# Mutating a minibinder against a Diploscapter pachys ubiquitin-like domain-containing protein

Target, possibly one domain of the full protein: MVADVYFEVQRHKTHLFVDLKDTQTIAEFKKVIEHILNIPADDMNLVRVDNYAPNLTQPFEDKKTMAECGFSPFNAMAQAPAVLGLIVKGDTGLQIEPLSKPPPVPDVMRNEQHAE

Starting minibinder, 94 residues: GNEPPPQNITDELRERILKLIELARRYNQILYLSIPRPGDKGKLPIIRLAIPDGVSVETQKKMLKYLLREAGINPAGEVRFDKNRKSVYVEVEN

The binder's first strand paired with the backbone of target Lys13, His15 and Phe17. Its first helix reached from target His35–Asn38 to target His12 and Glu97, while its second met target Pro106 and Val108. All structures and effects here are computational predictions, and real binding may differ.

## Round 1: Ile51→Gln

Binder Ile51, in a loop, only grazed target Leu99. With glutamine, the design was predicted to bind better and became the reference, the design to beat. Gln51 made the same marginal contact, so it did not directly explain the gain. Nearby, binder Val55 picked up target Pro102, and binder Pro52 left target Pro103.

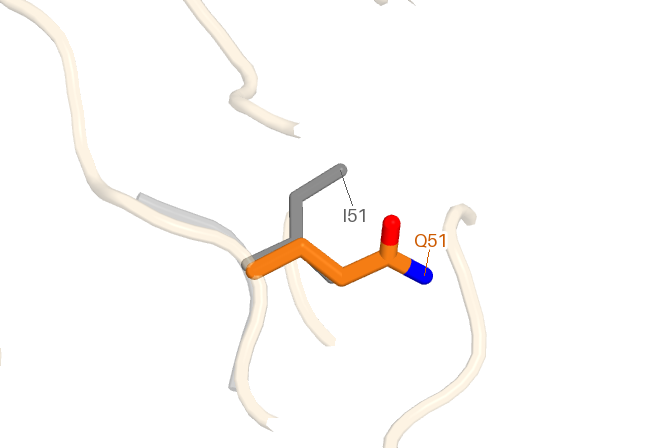
Ile51→Gln, with no target residue close enough to draw; close-ups show old side chains in gray, new ones in orange and target residues in blue. The close-ups each come from a single predicted structure, whose polar contacts are dashed; the text follows the consensus of the predictions, so the two can differ.

## Round 2: Tyr32→Gln

On the binder's pairing strand, Tyr32 lay against target His15 and Phe17. Predicted binding was about the same, and the reference stood. Glutamine kept both contacts, suggesting that the aromatic ring was dispensable.

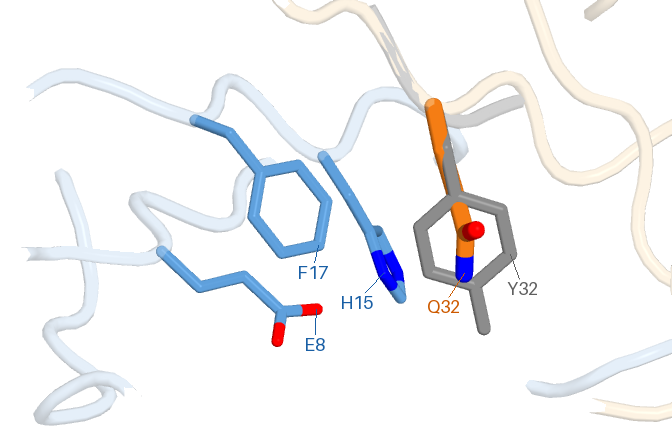
Tyr32→Gln with target Glu8, His15 and Phe17.

## Round 3: Thr10→Ser, Arg25→Glu, Lys65→Arg

Arg25, in the binder's first helix, packed against and hydrogen-bonded to target His12 and formed a salt bridge with target Glu97. Binder Thr10 and Lys65 had no stable contacts. The variant was predicted to bind far worse and was dropped. Glu25 kept the hydrogen bond but lost the packing and salt bridge, while the other two positions stayed uninvolved. Charge reversal near an acid was the likeliest cause, though it was not tested alone.

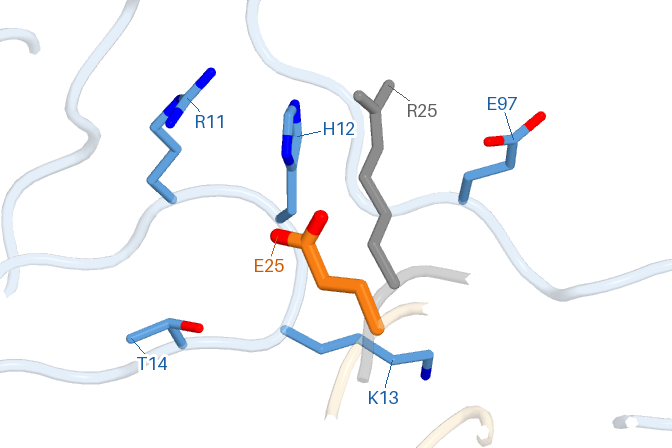
Arg25→Glu with target His12, Lys13 and Glu97.

## Round 4: Arg25→Asp, Asn28→Lys

Binder Arg25 linked target His12 and Glu97, and binder Asn28, in the following loop, touched target Lys13. Predicted binding was far worse, so neither mutation was kept. Asp25 held no lasting contact, and Lys28 moved to target Pro104. Aspartate was probably too short and oppositely charged to replace arginine, although the lysine may have contributed.

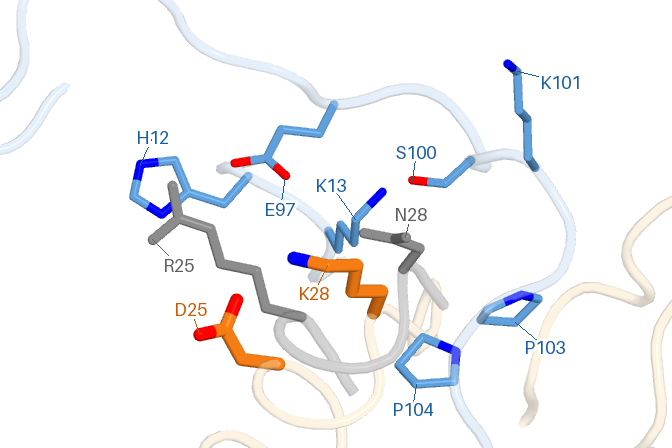
Arg25→Asp and Asn28→Lys with target His12, Lys13, Glu97 and Pro104.

## Round 5: Leu18→Phe, Gln29→Leu

Leu18, in the binder's first helix, rested on target Leu37 and Asn38, while binder Gln29 brushed target Lys13. The pair was predicted to bind worse and was discarded. Phe18 kept the same partners, and Leu29 only skimmed target Lys13 and Pro102. These contacts left the decline unexplained.

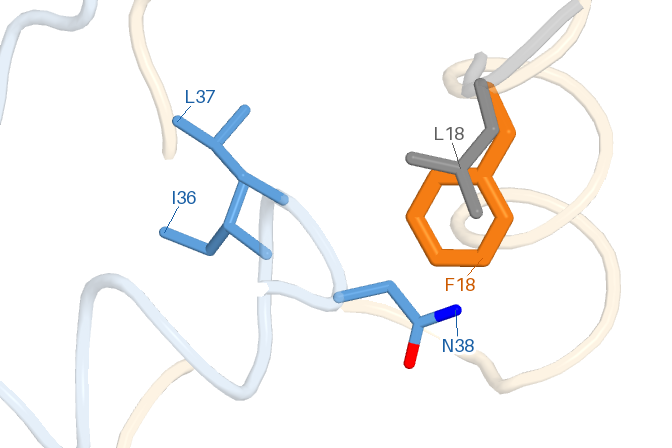
Leu18→Phe with target Ile36, Leu37 and Asn38.

## Round 6: Arg14→Gln, Tyr32→Gln

Arg14, in the binder's first helix, hydrogen-bonded to the backbone of target His35 and touched target Ile36. Binder Tyr32 covered target His15 and Phe17. This combination was predicted to bind better and became the reference. Both glutamines preserved those contacts, and Gln14 added packing against target His35. Binder Asn8 and Ile9 also reached target Ile36. Since Tyr32→Gln alone had been neutral, Gln14 probably drove the gain, perhaps because its shorter side chain let the neighbouring loop settle against the target helix.

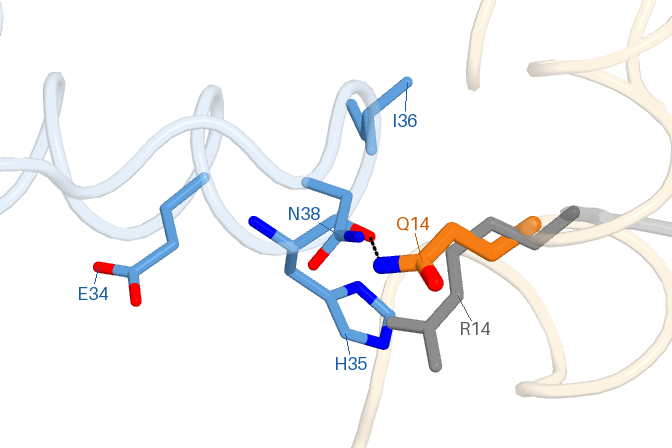
Arg14→Gln with target Glu34, His35, Ile36 and Asn38.

## Round 7: Ile17→Met, Tyr66→Glu

Binder Ile17 lightly touched target Ile36, and Tyr66, in the binder's second helix, lay on target Pro106 and Val108. The prediction was for worse binding, leaving the reference unchanged. Met17 stayed peripheral, while Glu66 lost both partners and merely grazed target Met109. A salt bridge from binder Lys62 to target Glu112 also disappeared. A carboxylate probably suited this nonpolar patch poorly.

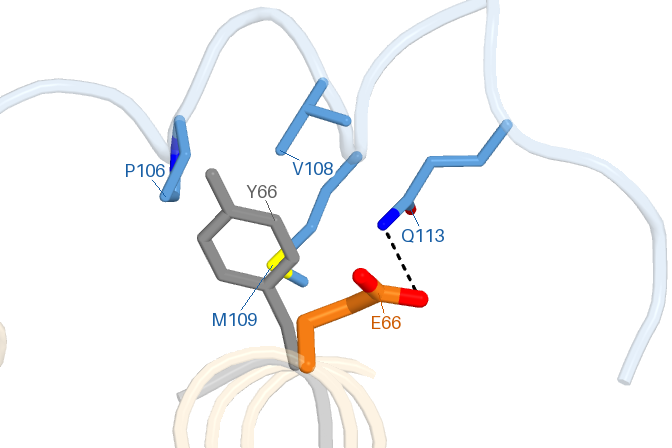
Tyr66→Glu with target Pro106, Val108 and Met109.

## Round 8: Leu31→Tyr

Binder Leu31 paired through its backbone with target Lys13 and His15. The tyrosine variant was predicted to bind worse and was set aside. It kept the pairing, packed against target Lys13 and Thr14, and hydrogen-bonded to the latter. However, the pose shifted: binder Ile21 lost target Thr14, and binder Asn8 and Ile9 lost target Ile36. The larger ring seemed to win its contacts by displacing others.

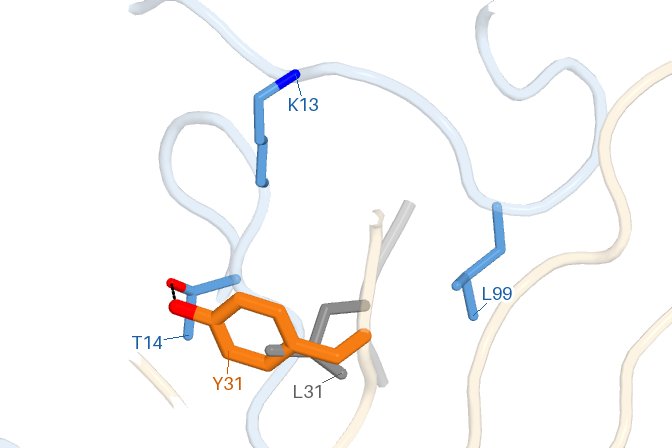
Leu31→Tyr with target Lys13, Thr14 and Leu99.

## Round 9: Arg25→Asn

Binder Arg25 still engaged target His12 and Glu97. Asparagine gave worse predicted binding and was not retained. It lost both partners and only brushed target Lys13. Because this single mutation introduced no negative charge, it suggested that arginine's own reach and charge were valuable.

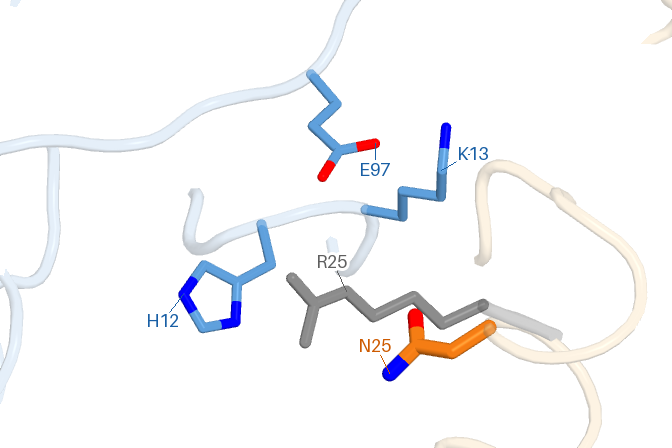
Arg25→Asn with target His12, Lys13 and Glu97.

## Round 10: Gln29→Glu, Leu31→Tyr

Binder Gln29 leaned on target Pro103, and binder Leu31 paired with target Lys13 and His15. Predicted to bind worse, the double mutant was dropped. Glu29 made only faint contacts. Tyr31 again engaged target Thr14 while binder Ile21 lost it, consistent with the crowding inferred in round 8.

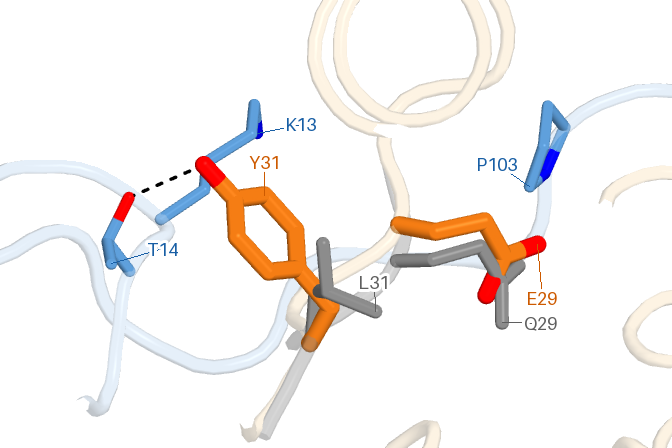
Gln29→Glu and Leu31→Tyr with target Lys13, Thr14 and Pro103.

## Round 11: Ile9→Leu, Arg25→Glu, Gln51→Ile

Binder Ile9 made a backbone hydrogen bond to target His35 and touched target Ile36. Binder Arg25 held target His12 and Glu97, and binder Gln51 grazed target Leu99. The result was predicted to bind far worse, and the reference stood. Leu9 kept only the packing, Glu25 was left with glancing contacts, and Ile51 had no steady partner. Losing arginine's interactions probably mattered most, though undoing round 1 may have added to the cost.

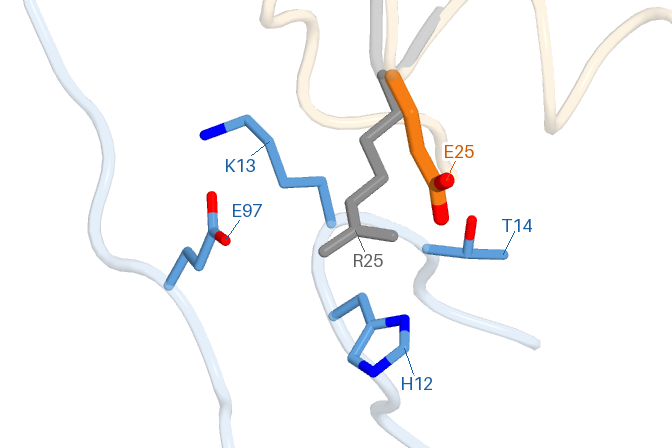
Arg25→Glu with target His12, Lys13, Thr14 and Glu97.

## Round 12: Ile9→Leu, Ala50→Lys, Pro75→Lys

Ile9, in the binder's opening loop, contacted target His35 and Ile36. Ala50, on its second strand, skimmed target Leu99, and binder Pro75 had no stable partner. The trio was predicted to bind better and was carried forward as the reference. Leu9 packed against both target His35 and Ile36, while neither lysine added contacts. Binder Gln32 gained a hydrogen bond to target His15, and binder Arg85 reached target Phe17. A subtle reseating may have helped, but no single mutation could be credited.

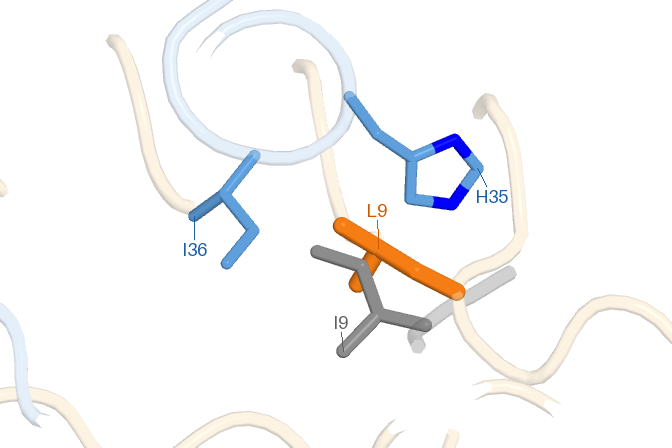
Ile9→Leu with target His35 and Ile36.

## Round 13: Asn28→Tyr

Binder Asn28 touched target Lys13 and Pro103. Predicted binding hardly moved, so asparagine stayed. Tyr28 retained only the proline contact, and its ring apparently found little extra to grip.

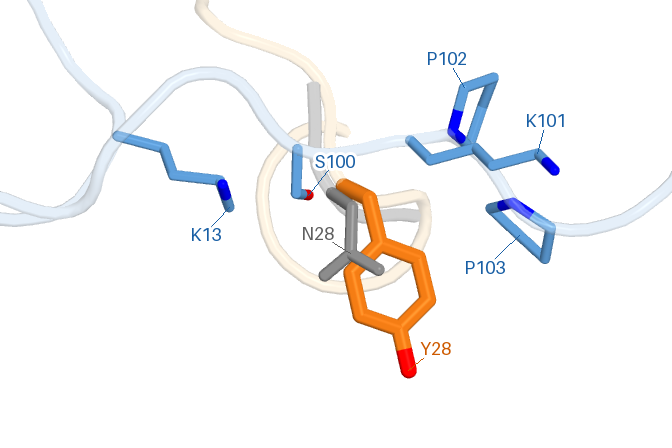
Asn28→Tyr with target Lys13, Pro102 and Pro103.

## Round 14: Ile30→Asn, Tyr66→Val, Arg85→Tyr

Binder Ile30 nestled among target Lys13, His15 and Leu99. Binder Tyr66 covered target Pro106 and Met109, and binder Arg85 touched target Phe17. This design was predicted to bind far worse and was discarded. Asn30 hydrogen-bonded to target His15 but packed only against target Leu99, Val66 reached only target Val108, and Tyr85 lost contact. Reduced nonpolar packing was a plausible cause, though the three effects could not be separated.

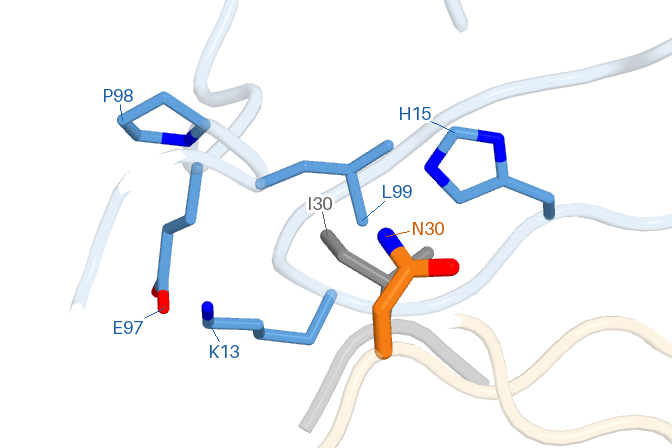
Ile30→Asn with target Lys13, His15 and Leu99.

## Round 15: Asn28→His

In the reference, binder Asn28 lay against target Lys13 and Pro103. The histidine variant was predicted to bind about equally well and was not adopted. His28 hydrogen-bonded to the backbone of target Lys101 and met target Pro102 and Pro103, while binder Tyr27 lost target Pro106. Gains and losses may have cancelled.

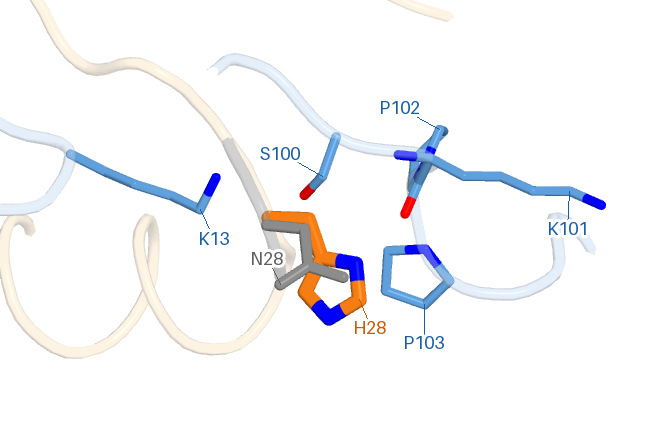
Asn28→His with target Lys101, Pro102 and Pro103.

## Round 16: Pro52→Ile

Pro52, in a binder loop, sat on target Leu99. The swap left predicted binding essentially unchanged, and the reference remained. Ile52 added target Pro102, but binder Ile30 lost target Lys13, possibly an even trade.

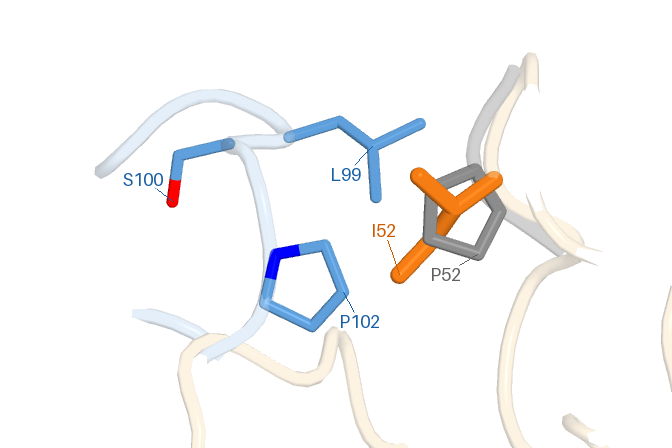
Pro52→Ile with target Leu99, Ser100 and Pro102.

## Round 17: Leu31→His, Ile35→Trp

Binder Leu31 paired with target Lys13 and His15, and binder Ile35, just past the strand, touched target Ile36. Together the mutations gave far worse predicted binding, and neither was kept. His31 added hydrogen bonds to target Thr14 and the backbone of target Lys13, while Trp35 kept isoleucine's partner. Binder Ile21 again lost target Thr14, and binder Gln32 lost its hydrogen bond. A polar ring at position 31 may again have disturbed packing, although tryptophan's bulk could also have contributed.

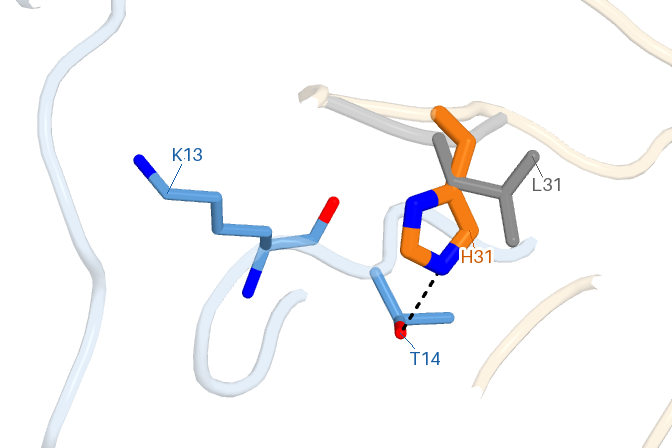
Leu31→His with target Lys13 and Thr14.

## The resulting design

The best design came from round 12: GNEPPPQNLTDELQERILKLIELARRYNQILQLSIPRPGDKGKLPIIRLKQPDGVSVETQKKMLKYLLREAGINKAGEVRFDKNRKSVYVEVEN

It carried Ile9→Leu, Arg14→Gln, Tyr32→Gln, Ala50→Lys, Ile51→Gln and Pro75→Lys. It was predicted to bind far better than the start, with a confidently modelled interface.

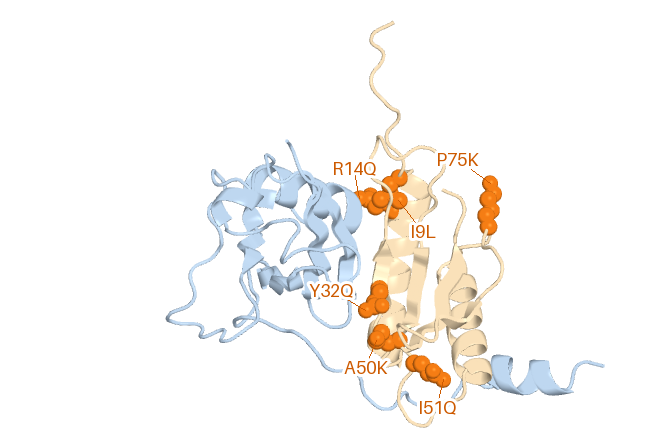
The final complex, with the target pale blue, the binder pale orange and side chains that differ from the start as orange spheres.

## What this target wants

The predictions favored a binder strand whose positions 31 and 33 paired with the backbone of target Lys13, His15 and Phe17. They also favored a long, positive arginine at binder position 25, spanning target His12 and Glu97. Nonpolar packing surrounded this core: binder Leu9, Leu18 and Ile35 on target His35–Asn38, binder Ile21 on target Thr14, binder Ile30 by target Leu99, and binder Tyr66 on target Pro106 and Met109. Glutamine appeared preferable at binder positions 14 and 51, though neither held a firm contact in the final model, and positions 28, 32 and 52 tolerated the substitutions tried.

The predictions argued against acidic or short side chains at binder position 25, and against polar rings at 31 even when they added hydrogen bonds. On the weaker evidence of combined mutations, they also disfavored making position 30 polar or removing the aromatic ring at 66.